Q: A lone arginine sits among the phenylalanines, isoleucines and lysines of a site on an acetyltransferase (GNAT) domain-containing protein from Mucilaginibacter. What does a minibinder need there?

The target is: MVEESDAEFILSLRTDPVHARYLTHTDNNLQKQIEWIRAYKKREKKRQEYYFLFSDHDYQPLGVIRLYDITADTYTSGSWIIKPGCDEFVSIKSDLFISEFAASELKNKRCVFDVRKDNKKVLRFHKMFATITGEDELNYYFTIDEESVKRKVSFLISIIQPKT

The starting binder is: SEIKILYLRGGLIVRVRRRGNEMTVDITSPTLVARAVLEFDEDDGDWYLQSIEIYKANSPNAEEFVRYIVTVVLFIVD

Folding the sequences together gives this model.
């Protein structure tokens, strides 16, 4: 889970020009990032939000992903940001991890999320098991039900090496 | 042209060859031998699966499995 000590890394990911065009504008202000994380930790204790930080085996941070807006029947996945230059399997492994977490800890819920229309490889990846439910000028909106999450997990486990 | 080799779990070896707007994906394992051919559509700016040939399989679901492998391969190499 994300901690206050991760604030600088998270700020660097969100303000990196490679990713910033897909994100809500973020002021480059470390104190505001720390305060946001403190508020998040309160929501985490209430099991209302989960903000994951992924690291390599040398504890170097690689990226983040967030599960939020958890209701009785849905949760939202977003803020999926992987540090540029990472092994191309890191993204897939992080998606596998949160899918397994959701199947275990967010039962009887479907996931909703959006993907930018110009992010073609991510769109192709999610279309394997998720369904497009709508669109706007910039985004496609997806849902994936619990059964389809389990099918995704089973497939990815069958082909992805457990260690990088 | 460029060739990439991916070593996946279960003894799967995937050989990816790109020649301009054509990509060939050869999948080999103890239980599956298949070839997928993709073409890049310049008007759409995306890759499309054109054919799957299965030479060896142990399951009636082999074509679906190949389609999923191809999608993961595109995520990695594209």
């Amino acid at each position: 889970m994300v901690e206050e000590s991760d604030a600088e890394f998270i700020l660097s990911l969100r303000t990196d020009p490679v990713h910033a065009r897909y994100l809500t504008h973020t002021d480059n202000n470390l104190q505001k990032q720390i305060e946001w994380i403190r508020a998040y930790k309160k929501r985490e204790k209430k099991r209302q939000e989960y903000y994951f930080l992924f690291s390599d085996h040398d504890y170097q941070p690689l990226g983040v992903i967030r599960l939020y807006d958890i209701t009785a029947d849905t949760y939202t996945s977003g803020s999926w940001i992987i540090k540029p230059g990472c092994d191309e399997f890191v993204s897939i492994k992080s998606d596998l991890f949160i899918s397994e977490f959701a199947a275990s800890e967010l039962k009887n819920k479907r996931c909703v999320f959006d993907v930018r229309k110009d992010n073609k490889k991510v769109l192709r990846f999610h279309k394997m098991f998720a369904t497009i439910t709508g669109e706007d000028e910039l985004n496609y909106y997806f849902t994936i039900d619990e059964e389809s999450v389990k099918r995704k997990v089973s497939f990815l486990i069958s082909i992805i090496q457990p260690k990088t | 042209s460029e060739i990439k080799i991916l070593y996946l779990r279960g003894g799967l070896i995937v050989r990816v060859r790109r020649r301009g707007n054509e990509m060939t994906v050869d999948i080999t394992s103890p239980t599956l031998v298949a070839r997928a051919v993709l073409e890049f559509d310049e008007d759409d700016g995306d890759w499309y699966l054109q054919s799957i040939e299965i030479y060896k399989a142990n399951s009636p679901n082999a074509e679906e499995f190949v389609r999923y492998i191809v999608t993961v391969v595109l995520f990695i190499v594209d």

A: Every structure and effect described here comes from computation rather than measurement. The binder has 78 residues, so any residue numbered higher belongs to the target. Its helix lays F65, Y68, V72, F75 and I76 across a largely hydrophobic surface, its first strand runs beside target I159, and its D46 and D78 form salt bridges with that arginine, R124.

Q: What does the first trial, L8F+I76M, do?

A: It ranks better and becomes the current lead. On the first strand, F8 keeps leucine's contacts with target F89, I159 and Q161, while helix residue M76 still meets E88, F89 and I92. Nearby, binder K4 gains a salt bridge to E88 and L6 settles against E88 and F89, though L12 leaves I159. The strand may sit more snugly, but neither change can be credited alone.

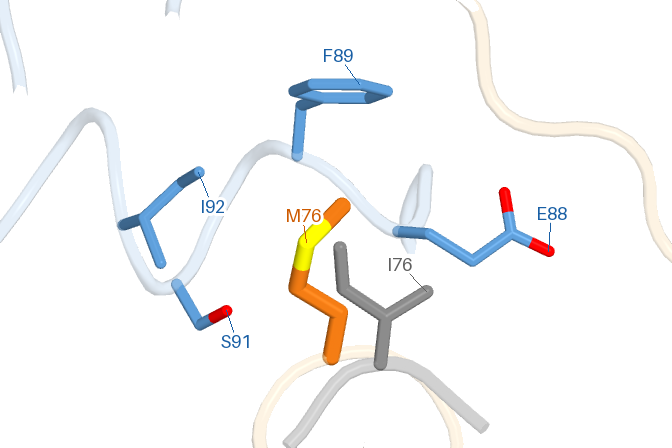
I76M beside target E88, F89, S91 and I92, with the old side chain gray, the new one orange and target residues blue. Only one of the repeated predictions is pictured each time, with dashes for its possible hydrogen bonds; the text goes by what most predictions agree on, which may be fewer bonds.

Q: And D46E+L74A on that background?

A: A weaker binder is expected, so the lead stays. D46, on the fifth strand, rests against target K120 and pairs with R124, whereas the longer glutamate only grazes them. Alanine also gives up most of helix residue L74's contact with R124.

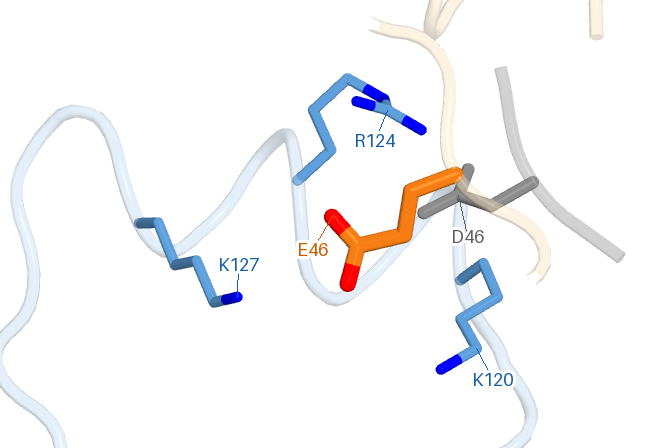
D46E with target K120, R124 and K127.

Q: What about Y7R+T71I?

A: The ranking is about the same, and neither is kept. R7 loses the strand's backbone hydrogen bond from Y7 to target Q161. On the helix, isoleucine covers R124 and M128 as threonine does, suggesting that the hydroxyl is dispensable.

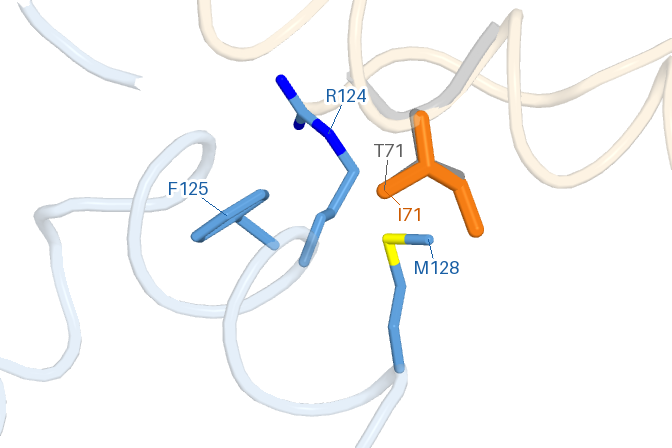
T71I with target R124, F125 and M128.

Q: How does Y68W+V77L fare on the helix?

A: It ranks worse than the current lead. The larger W68 adds target F129 to M128 and F155, and L77 makes a backbone hydrogen bond to K121. However, binder D78 loses its hold on K121 and R124, and Y7 its bond to Q161, which may outweigh the gains.

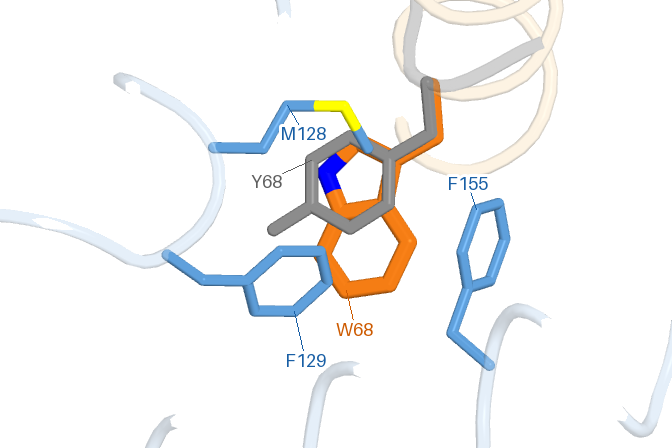
Y68W with target M128, F129 and F155.

Q: What happens with D46Y+V77K?

A: This pair is predicted to diminish binding sharply. The binder cannot be placed reliably, so its new contacts are unknown. Removing an acid and adding a lysine plausibly suits the basic patch of target K120, K121 and R124 poorly.

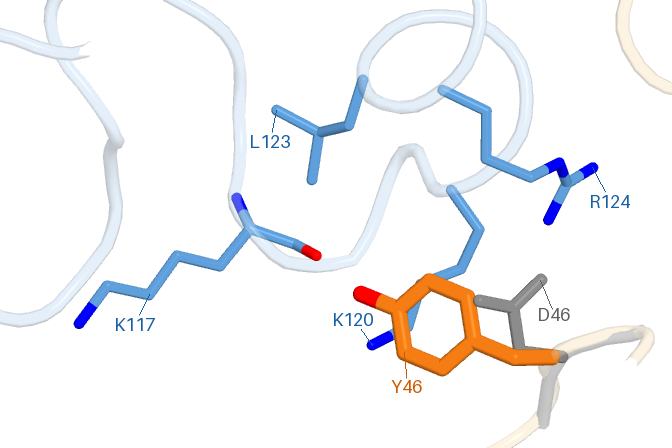
D46Y, laid onto the earlier design's pose, with target K117, K120, L123 and R124.

Q: And D46E+F75Y?

A: It ranks far worse. Here E46 forms salt bridges with target K120 and R124, and Y75 keeps phenylalanine's neighbours W80, S91, I92, K121, V122 and F125. The contacts do not explain the drop, though burying a hydroxyl in that mostly nonpolar pocket could be costly.

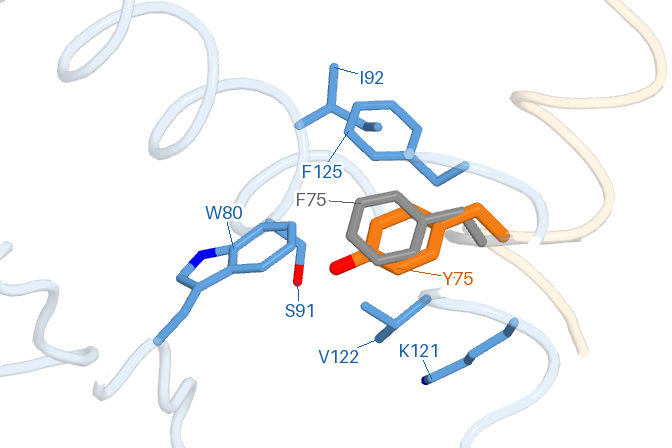
F75Y with target W80, S91, I92, K121, V122 and F125.

Q: What comes of F8V+V72F?

A: A much weaker binder is expected, with no dependable pose. In the current lead, V72 fits among target I92, M128, F155 and I159, where a ring may be too bulky. Valine at 8 could also cover less of F89, and the two effects cannot be separated.

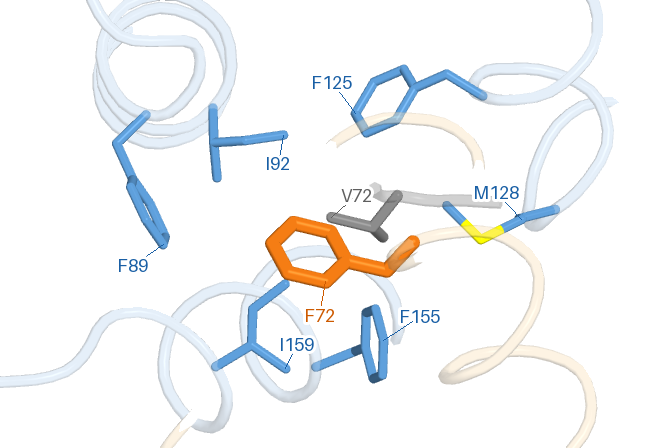
V72F with target F89, I92, F125, M128, F155 and I159.

Q: How about D46I+L74F?

A: That ranks far worse, and the binder's placement is uncertain. Both original residues touch target R124. Isoleucine cannot replace aspartate's salt bridge, a likely cost, although the bulkier F74 may contribute.

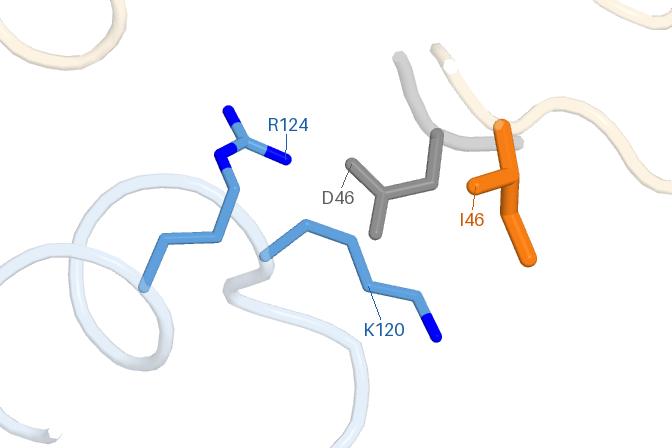
D46I, laid onto the earlier design's pose, with target K120 and R124.

Q: What does L6A+Y68F do?

A: It is predicted to diminish binding greatly. F68 retains target M128 and F155 and adds F129, but A6 no longer reaches E88 or F89, and binder K4 loses its salt bridge. A loosened first strand is one plausible cause.

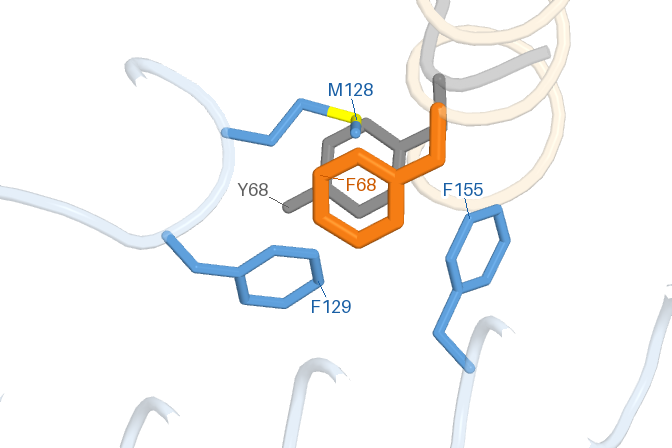
Y68F with target M128, F129 and F155.

Q: And R9K+L74Y?

A: This trial ranks worse. On the first strand, K9 preserves arginine's hydrogen bonds to the target backbone at I157 and I159, trading contact with P162 for Q161. Y74 adds K121 to its contact with R124, but binder D78 loses both, perhaps displaced by the ring.

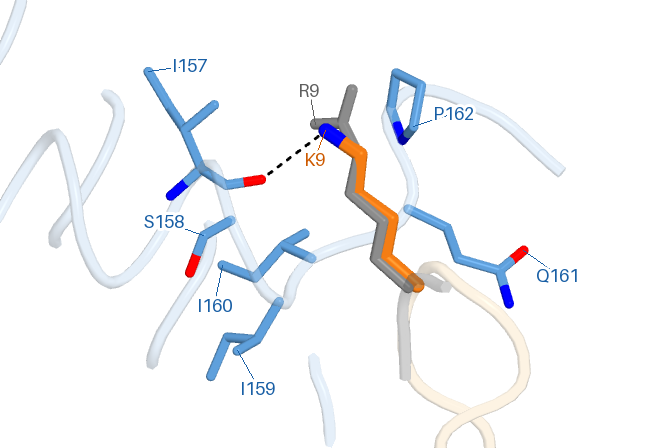
R9K with target I157, S158, I159, I160, Q161 and P162.

Q: Where does F65W+Y68I land?

A: It ranks far worse than the current lead. Helix residue F65 lies against target F155 and I159, whereas tryptophan finds no lasting contact. I68 keeps F155 but loses M128, and the salt bridge from binder D78 disappears. The larger ring at 65 may not fit this surface.

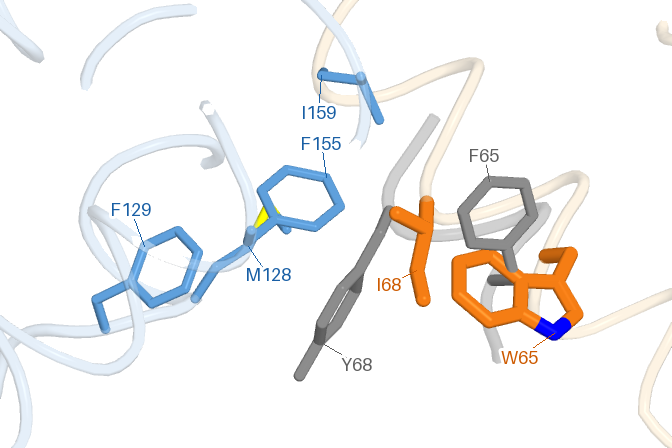
Y68I and F65W with target M128, F129, F155 and I159.

Q: What about Y7F+D78E?

A: Predicted binding is essentially unchanged, and the lead stays. Position 7 bonds to target Q161 through its backbone, which needs no side-chain hydroxyl. At the binder's tail, glutamate keeps aspartate's contact with K121 and salt bridge to R124.

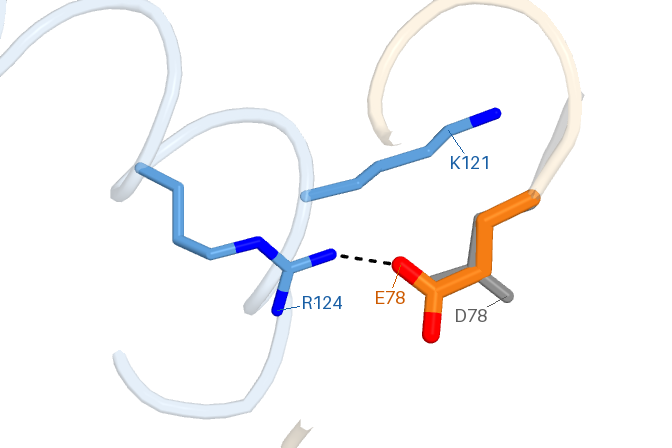
D78E with target K121 and R124.

Q: And F75A+D78E?

A: The result is expected to be a weaker binder. Of the whole pocket around F75, alanine touches only target F125, and E78 now lacks the salt bridge. Since D78E is tolerated alongside Y7F, the emptied pocket is the likelier cause.

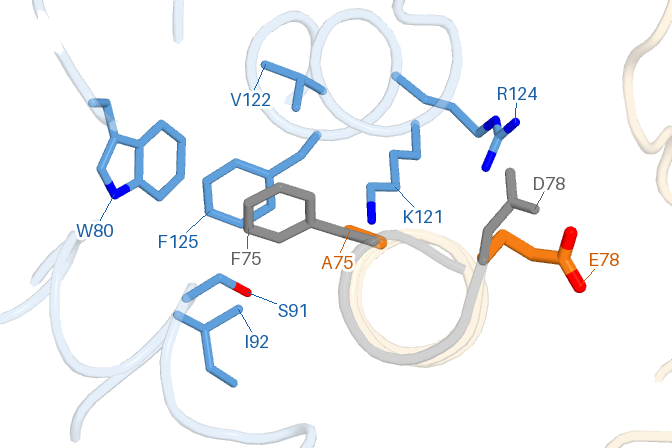
F75A and D78E with target W80, S91, I92, K121, V122, R124 and F125.

Q: How does Y68S+I69M turn out?

A: It is predicted to boost binding and becomes the current lead. The small S68 keeps target F155 while giving up M128, and its helix neighbour M69 meets I159 as isoleucine does. No added contact explains the gain. Less bulk beside a flexible methionine might let the helix settle better, but neither change is isolated.

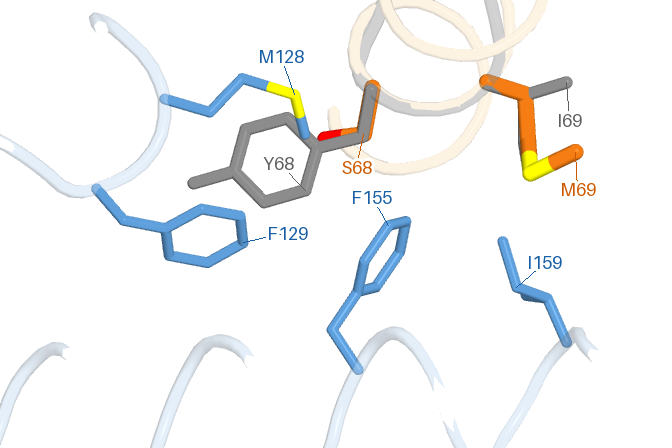
Y68S and I69M with target M128, F129, F155 and I159.

Q: What does G11N+V77I do to that design?

A: It ranks about level and is not adopted. Loop position 11 has no stable target contact either way, and isoleucine, like valine, only brushes E88. Binder Y7 loses its bond to Q161, L74 its contact with R124 and D78 its salt bridge, so such losses need not lower a ranking.

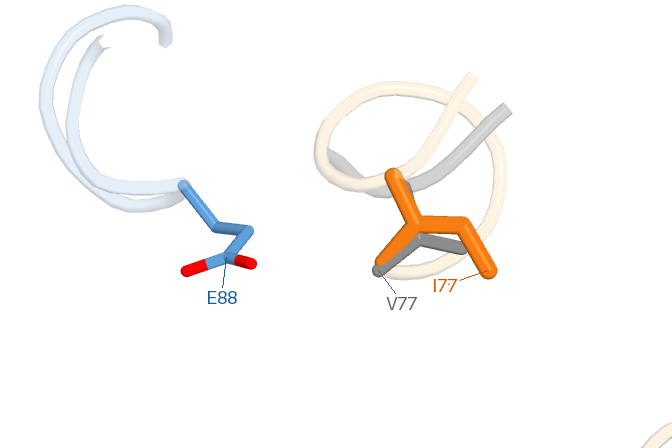
V77I with target E88.

Q: And V33I+T71I?

A: Expected binding hardly shifts, leaving the lead in place. Position 33, on the fourth strand, stays off the interface, while I71 lies against the same target R124 and M128 as threonine.

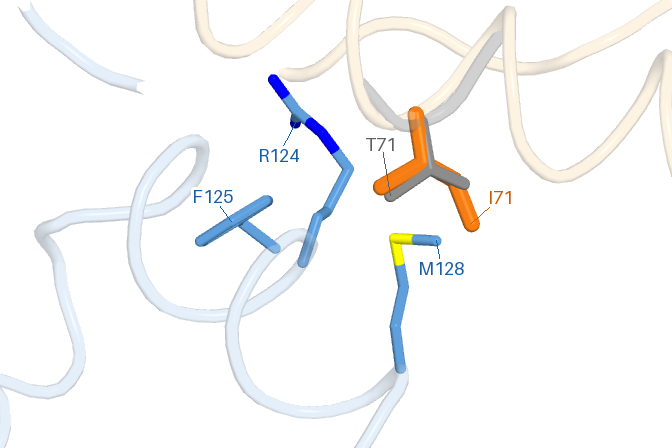
T71I beside target R124, F125 and M128.

Q: What happens with Y7R+D44K?

A: The ranking holds roughly steady, so neither carries forward. Backbone hydrogen bonds from Y7 to target Q161 and from loop residue D44 to K120 give way to glancing contacts. Neither bond appears essential.

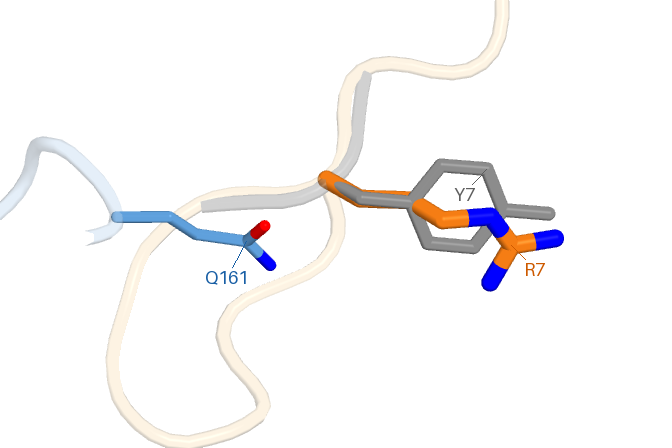
Y7R with target Q161.

Q: How about E53T+T71I?

A: It makes no clear difference to the ranking, and the lead stands. Position 53, on the fifth strand, has no persistent target contact before or after. I71 again meets R124 and M128, and binder D78 adds a backbone hydrogen bond to K121 without evident benefit.

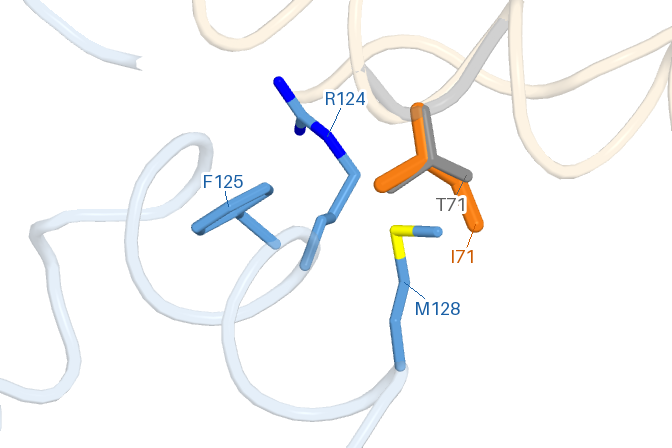
T71I near target R124, F125 and M128.

Q: Which design is best overall?

A: The one carrying L8F+Y68S+I69M+I76M, which ranks better than the start and has a confidently predicted interface: SEIKILYFRGGLIVRVRRRGNEMTVDITSPTLVARAVLEFDEDDGDWYLQSIEIYKANSPNAEEFVRSMVTVVLFMVD

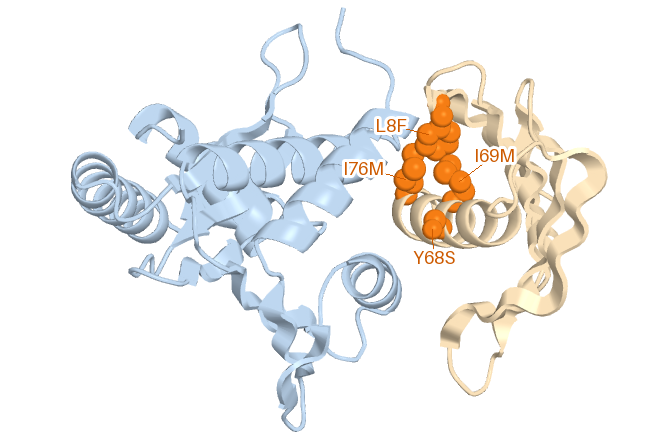
The whole final complex, with the target pale blue, the binder pale orange and side chains that differ from the start as orange spheres.

Q: So what does this target want from a binder?

A: The predictions favor a hydrophobic helix face with carefully sized side chains: F75 in the pocket by target W80 and F125, compact V72, F65 against F155, and M76 beside F89 and I92. Small S68 with flexible M69 is favored as a pair, as is M76 with F8. On the first strand, they favor nonpolar L6 and F8 against target F89, K4 opposite E88, and R9 bonding to the target backbone. At the basic patch they favor aspartate at 46, supported by L74 and either acid at 78.

Variants that remove the acid at 46, shorten L6, enlarge 65 or 72, or put alanine or tyrosine at 75 all rank worse, though each also carries a second change. Positions 7, 11, 33, 44, 53 and 71 tolerate the substitutions tried, with no predicted gain in binding.